# Tuning a nanobody against a bacterial response regulator

The starting design was a nanobody (VHH) that sat against strands, loops and helices of a bacterial response regulator, using its framework and all three CDR loops. Every structure and binding effect described here was predicted by computation, not measured.

Target sequence: MRVFIVEDSEVVRERLITMLSEIKGVEIVGEAENTVEAIKAIREQRPIVVILDLRLTAGNGIEVLKGLRQEQIPAMVIVLTNYPYPQYRKRCMDLGADYFFDKSTGFEKVSQVLKQLIRNS

Starting nanobody: QVQLVESGGGLVQAGGSLRLSCAASGFLTPFHLMAWYRQAPGKEREWVAAILSASSFRKYADSVKGRFTISRDNAKNTVYLQMNSLKPEDTAVYYCYVNQDRAYWGQGTQVTVSA

Folding the sequences together gives this model.
Amino acid sequence: MRVFIVEDSEVVRERLITMLSEIKGVEIVGEAENTVEAIKAIREQRPIVVILDLRLTAGNGIEVLKGLRQEQIPAMVIVLTNYPYPQYRKRCMDLGADYFFDKSTGFEKVSQVLKQLIRNS
Amino acid sequence: QVQLVESGGGLVQAGGSLRLSCAASGFLTPFHLMAWYRQAPGKEREWVAAILSASSFRKYADSVKGRFTISRDNAKNTVYLQMNSLKPEDTAVYYCYVNQDRAYWGQGTQVTVSA
């Protein structure tokens, strides 16, 4: 299970890496802190799953969703955000997000989604 | 090496149906994505539908939602694209795609939808 992380917070990114590293069958193929690097690296790495934060210091996570759609990249997208407002959820889902989680509970939910995919393989 | 062989293309009238097949041979990893792309003359290749291996996860391009269905037969190592309510704009070469350790592409199958 090849996973890519888009997150500009080093603390959050390290926590994600630690959690994902404990899941057997998950490989972290890269990470990016901004929209431009994310789209370029995702195109090159071709991940199966993208974990995406909407708030990026140098960009907007919604622009990553738009870029993946425009580049014809059919990855599973899991949005993980501190701002789980209904209007953001709807906009992300319309742009091709597959899951939308609040960071307060979302690390466990991301772990559950990935474990279920691995179990079903 | 993974090899992909598409079949099921052909000529069909608008409003008709076709079912494409992609038989995969060689070693497939437990966690791979299979997809259909298409390319019309003079246009860029575009993504159509995707399925994650051994999963209920499926994803479709907006232009085909509600008309096309991707499915998998694990026993035959084969992915299908059921295409209903076909339109002339669906005319293209359809390519099977696998993403695992790298990208693998089939040779394509022609779908022609006449008015």

Numbering is sequential along each chain, with no antibody scheme applied. In CDR1, Phe31 lay against target Met1, Ile118 and Ser121. In CDR2, Leu52 met target Ile48 and Leu117, while Phe57 covered target Met76 and Asp98. Binder Lys59 formed a salt bridge with that aspartate and hydrogen bonds to the target backbone at Ala75 and Gly96.

Binder Leu33, Trp47 and Ala50 gathered around target Pro74. From the framework, Tyr37 and Trp47 hydrogen-bonded to target Gln72, and Asp62 paired with target Arg69. In CDR3, Asn99 hydrogen-bonded to the backbone of target Arg46.

## 1. Positions 31, 52 and 97

Introduced together, asparagine in place of Phe31, lysine in place of Leu52 and phenylalanine in place of framework Tyr97 gave a predicted affinity that was severely compromised. No reliable binding geometry emerged. Tyr97 had only grazed the target, so putting polar groups at two hydrophobic contacts was the likelier cause, though no replacement was isolated.

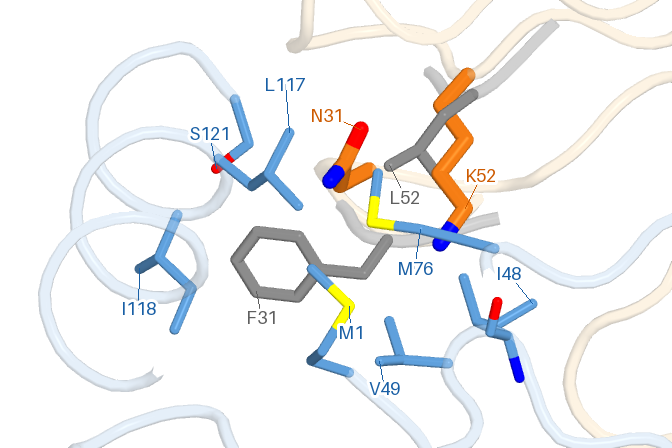
Lys52 and Asn31 (orange) overlaid on Leu52 and Phe31 (gray) in the earlier pose, with target residues including Met1, Ile48, Leu117 and Ile118 in blue. Dashes in these pictures mark polar contacts in a single prediction; the text follows the consensus of the predictions, so the two can differ.

## 2. Position 57

The bottom line on tyrosine in place of Phe57 was poorer predicted binding. The ring still covered target Met76 and Asp98 and gained a hydrogen bond to the latter, but binder Phe31 lost contact with target Ser121. The new bond may not have repaid the cost of stripping water from the hydroxyl.

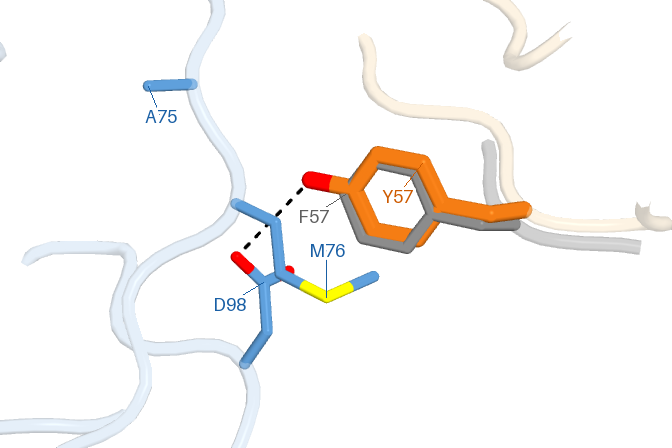
Tyrosine in place of Phe57, beside target Ala75, Met76 and Asp98.

## 3. Positions 52, 99 and 102

With histidine in place of Leu52, aspartate in place of Asn99 and tryptophan in place of Arg102, the modelled interaction was greatly weakened. The nanobody could not be placed with confidence. Losing aliphatic packing against target Ile48 and Leu117 may have mattered, as may either CDR3 replacement near target Arg46.

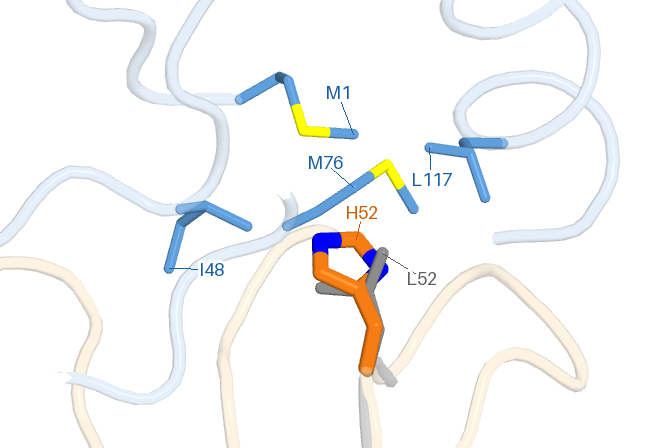
Histidine in place of Leu52, overlaid on the earlier pose near target Ile48, Met76 and Leu117.

## 4. Position 57

What methionine in place of Phe57 did to predicted binding, relative to the baseline, was reduce it sharply. The model offered no dependable complex. Methionine is hydrophobic too, which suggested that target Met76 and Asp98 were better served by a flat, rigid ring.

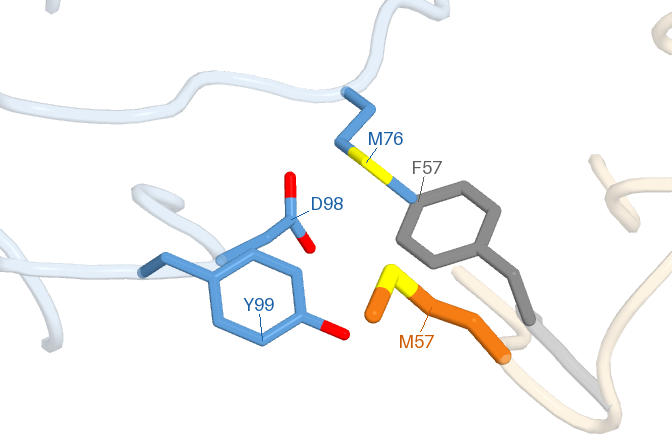
Methionine in place of Phe57, with target Met76, Asp98 and Tyr99.

## 5. Position 59

Valine in place of Lys59 left the computed affinity badly compromised, with no trustworthy pose. Short and uncharged, valine could supply neither the salt bridge to target Asp98 nor the hydrogen bonds to the target backbone, which probably explained the loss.

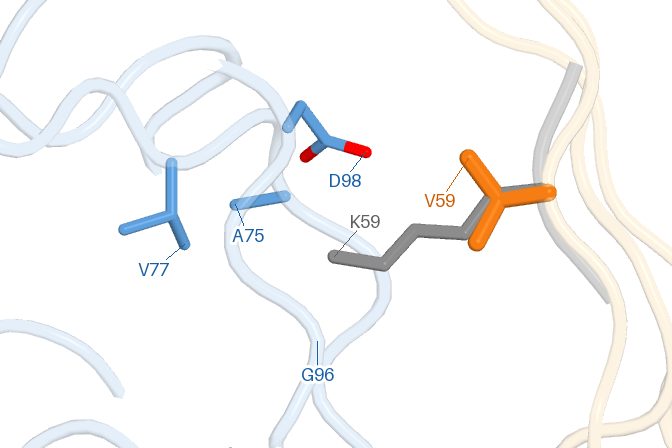
Valine in place of Lys59, overlaid on the earlier pose near target Ala75, Gly96 and Asp98.

## 6. Position 52

For proline in place of Leu52, the verdict was much poorer predicted binding. The nanobody's placement became uncertain. Proline restricts the backbone and lacks an amide hydrogen, so it may have distorted CDR2 as well as shortening the reach toward target Ile48 and Leu117.

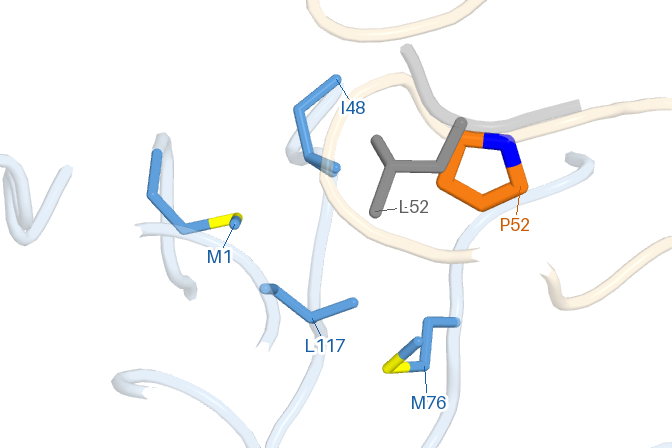
Proline in place of Leu52, overlaid on the earlier pose near target Ile48, Met76 and Leu117.

## 7. Positions 52, 57 and 97

In the candidate with isoleucine in place of Leu52, arginine in place of Phe57 and asparagine in place of Tyr97, the predicted interaction was greatly weakened. No convincing complex remained to inspect. Removing the ring from target Met76 was one plausible cause, and disturbing the framework was another.

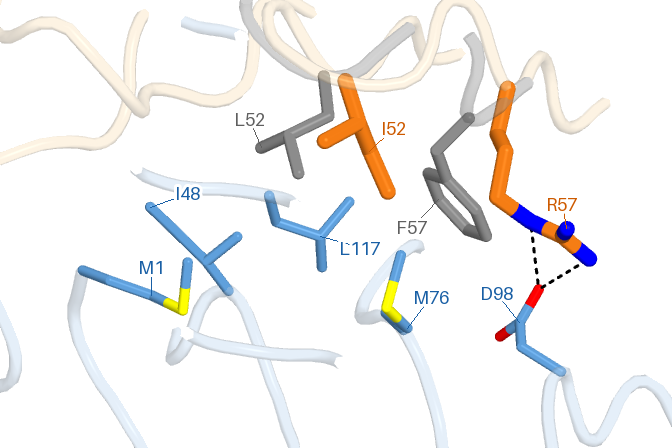
Arginine in place of Phe57 and isoleucine in place of Leu52, with target Ile48, Met76 and Asp98.

## 8. Positions 31, 99 and 100

The effect of tyrosine in place of Phe31, isoleucine in place of Asn99 and glutamate in place of Gln100 was to reduce expected binding steeply. Tyr31 kept target Met1 and Ile118 but exchanged Ser121 for Gly25, and binder Ala54 also lost that serine. Ile99 touched target Arg46 without the former hydrogen bond, while position 100 stayed peripheral. The blame could not be apportioned.

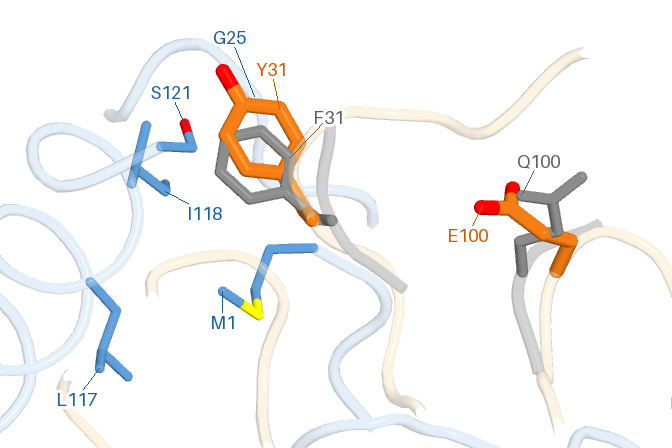
Tyrosine in place of Phe31 and glutamate in place of Gln100, with target Met1, Gly25, Ile118 and Ser121.

## 9. Position 52

Introduced alone, isoleucine in place of Leu52 improved the predicted affinity, and this candidate replaced the starting design as the baseline. The side chain kept target Ile48 and traded Leu117 for Met76. Branching closer to the backbone apparently fitted this hydrophobic patch better. Candidate 7's loss therefore seemed to depend on its other replacements.

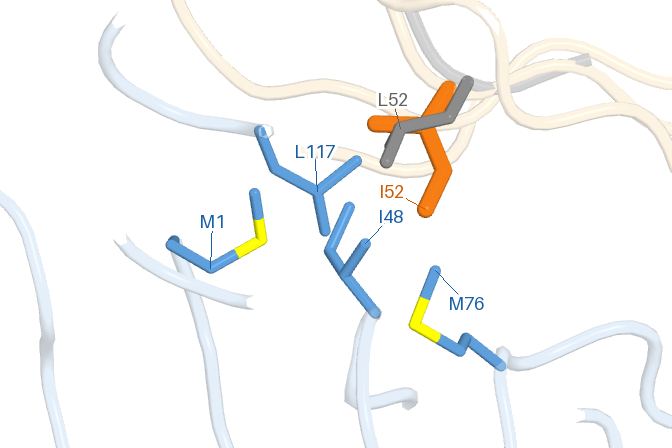
Isoleucine in place of Leu52, among target Met1, Ile48, Met76 and Leu117.

## 10. Position 101

The bottom line on asparagine in place of Asp101 in CDR3 was essentially unaffected predicted binding. Its backbone hydrogen bond to target Arg46 disappeared, perhaps offset by new packing of binder Ala103 against that arginine and binder Lys59 against target Gly96. The baseline stood.

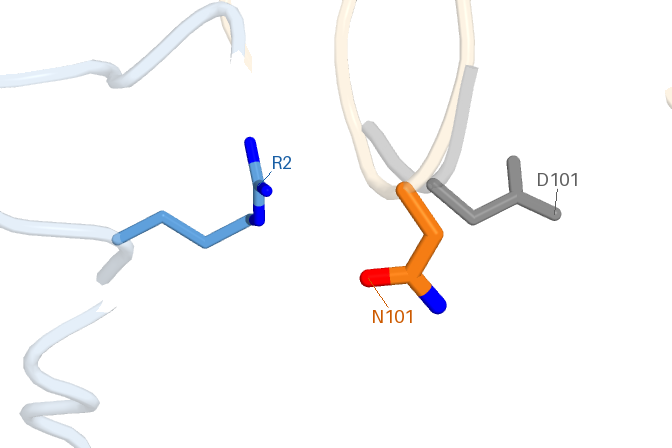
Asparagine in place of Asp101, near target Arg2.

## 11. Position 52

With threonine in place of Ile52, the computed interaction was much weakened, and no reliable pose was found. Threonine branches like isoleucine but is smaller and polar. Target Ile48 and Met76 thus seemed to need hydrophobic bulk, for which branching was no substitute.

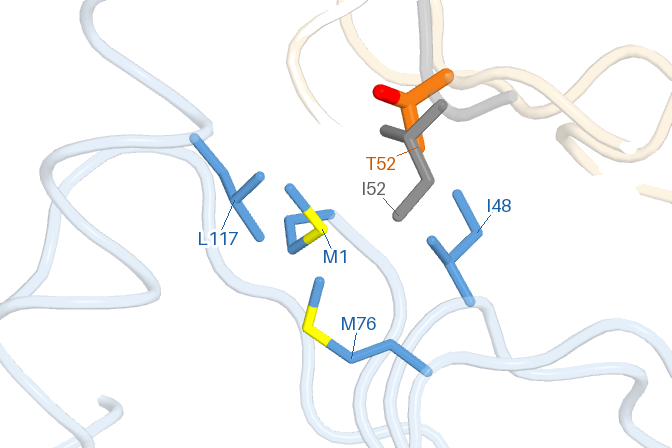
Threonine in place of Ile52, with target Met1, Ile48, Met76 and Leu117.

## 12. Position 103

Valine in place of Ala103 did essentially nothing to predicted binding and was not kept. The larger CDR3 side chain rested on target Arg46, which alanine had only brushed, and binder Leu33 reached target Ile48. Extra contact did not guarantee a gain.

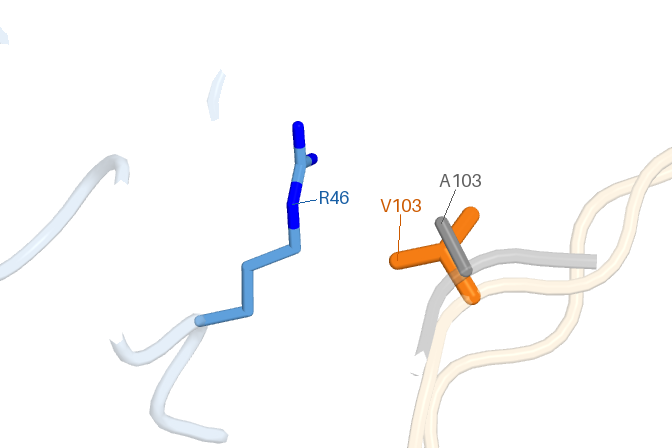
Valine in place of Ala103, beside target Arg46.

## 13. Position 59

Serine in place of Lys59 gave a modelled affinity that was severely compromised. Serine made no lasting target contact, so the bonds to target Ala75, Gly96 and Asp98 were gone. Together with valine, this suggested that the site needed lysine's reach, its charge or both.

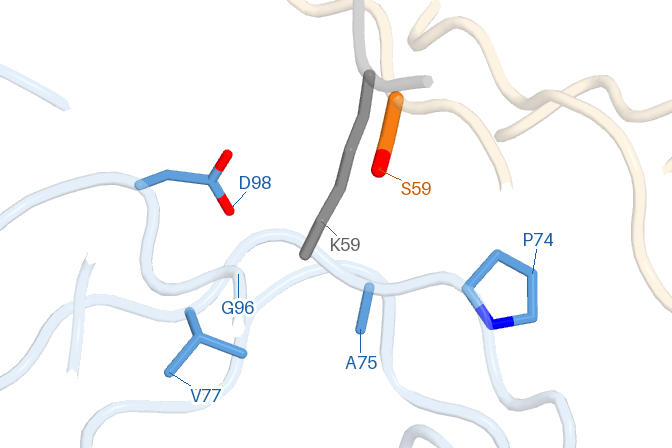
Serine in place of Lys59, with target Ala75, Gly96 and Asp98.

## 14. Positions 30, 55 and 101

For arginine in place of Pro30, glycine in place of Ser55 and asparagine in place of Asp101, the result was improved predicted binding. All three entered the baseline.

In CDR1, Arg30 hydrogen-bonded to the backbone of target Ile118, where proline had made no stable contact, and Phe31 gained target Gly25. Gly55 gave up serine's faint contacts, and Asn101 again lost the bond to target Arg46. Since Asn101 alone had been neutral, the arginine's bond was an attractive explanation, but glycine's flexibility could also have contributed.

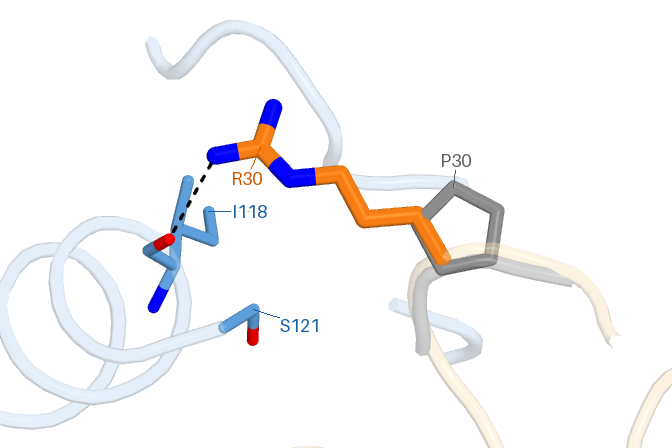
Arginine in place of Pro30, near target Ile118 and Ser121.

## 15. Positions 30, 56 and 59

With proline in place of Arg30, phenylalanine in place of Ser56 and glutamine in place of Lys59, the predicted interaction was greatly weakened. Phe56 extended its contact from target Asn120 to Gln116 and Leu117, but Pro30 lost the bond to target Ile118. Gln59 hydrogen-bonded to target Asp98 without lysine's salt bridge or backbone bonds. Earlier candidates made position 59 the leading suspect, though it was not isolated here.

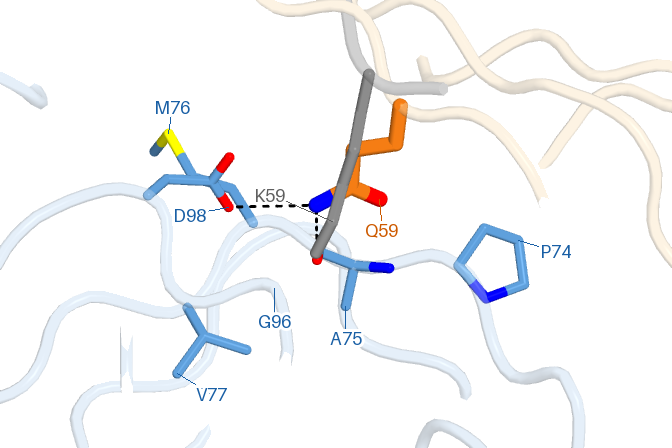
Glutamine in place of Lys59, with target Ala75, Gly96 and Asp98.

## 16. Position 54

What glycine in place of Ala54 did to predicted binding was improve it, and the replacement was carried forward. The residue's own contact with target Ser121 faded, while binder Arg30 gained packing there and binder Ala50 regained target Pro74. A smaller, more flexible residue may have let CDR2 and its neighbours settle better.

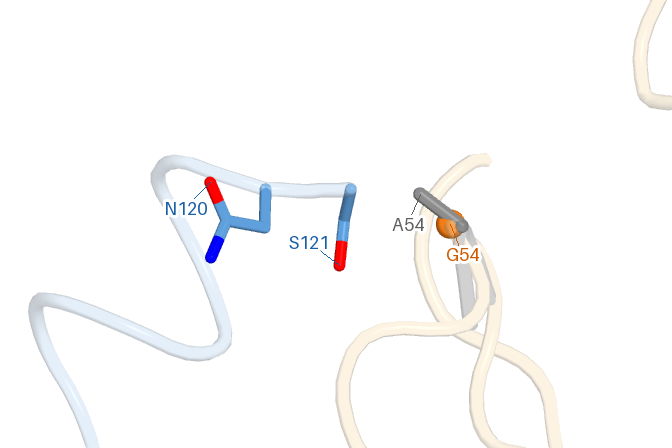
Glycine in place of Ala54, near target Asn120 and Ser121.

## 17. Position 33

Introduced into CDR1, methionine in place of Leu33 gave a predicted affinity that was conserved. Both side chains lay against target Pro74, which seemed to accept either hydrophobic shape. The baseline kept leucine.

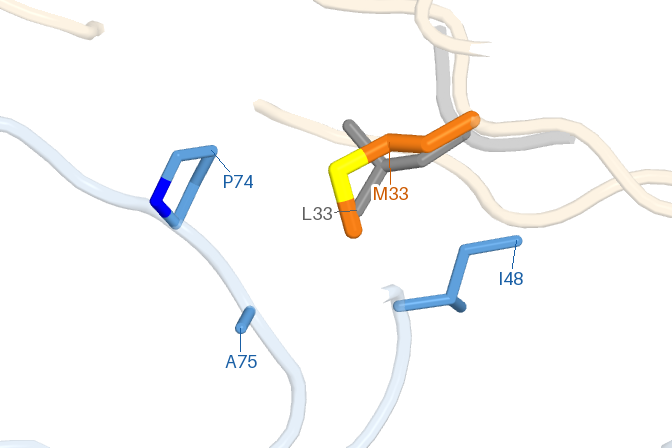
Methionine in place of Leu33, with target Ile48, Pro74 and Ala75.

## The resulting design and what the target wanted

Candidate 16 was the best overall, with a confidently modelled interface and far better predicted binding than the start. Its new residues were Arg30, Ile52, Gly54, Gly55 and Asn101.

Final nanobody: QVQLVESGGGLVQAGGSLRLSCAASGFLTRFHLMAWYRQAPGKEREWVAAIISGGSFRKYADSVKGRFTISRDNAKNTVYLQMNSLKPEDTAVYYCYVNQNRAYWGQGTQVTVSA

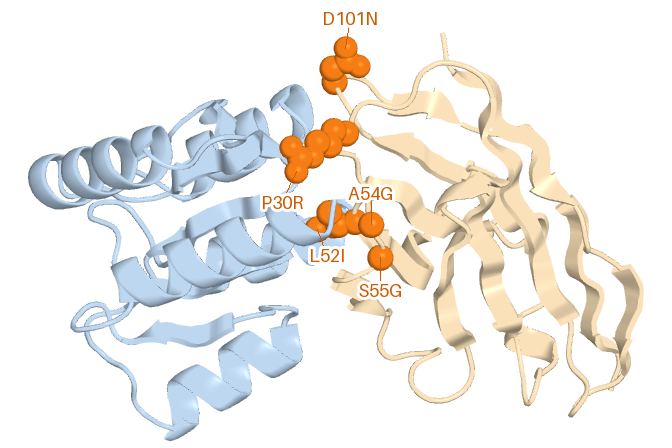
The final complex, with the target pale blue, the binder pale orange and side chains that differ from the start as orange spheres.

The predictions favored an interface anchored in CDR2: isoleucine at 52 against target Ile48, Met76 and Leu117, phenylalanine at 57 over target Met76 and Asp98, and lysine at 59 linking target Asp98 with the backbone of Ala75 and Gly96. They also favored glycine at 54, whereas Arg30 and Gly55 were supported only in combination with Asn101.

Binder Phe31 and Asn99 appeared worth keeping, for hydrophobic packing and hydrogen bonding respectively, although neither was changed alone. The framework contacts with target Gln72 and Arg69 persisted but went untested. Binder positions 33, 101 and 103 tolerated conservative replacements without gain.

The predictions disfavored proline or a polar residue at 52, removing or hydroxylating the ring at 57, and a shorter, uncharged side chain at 59.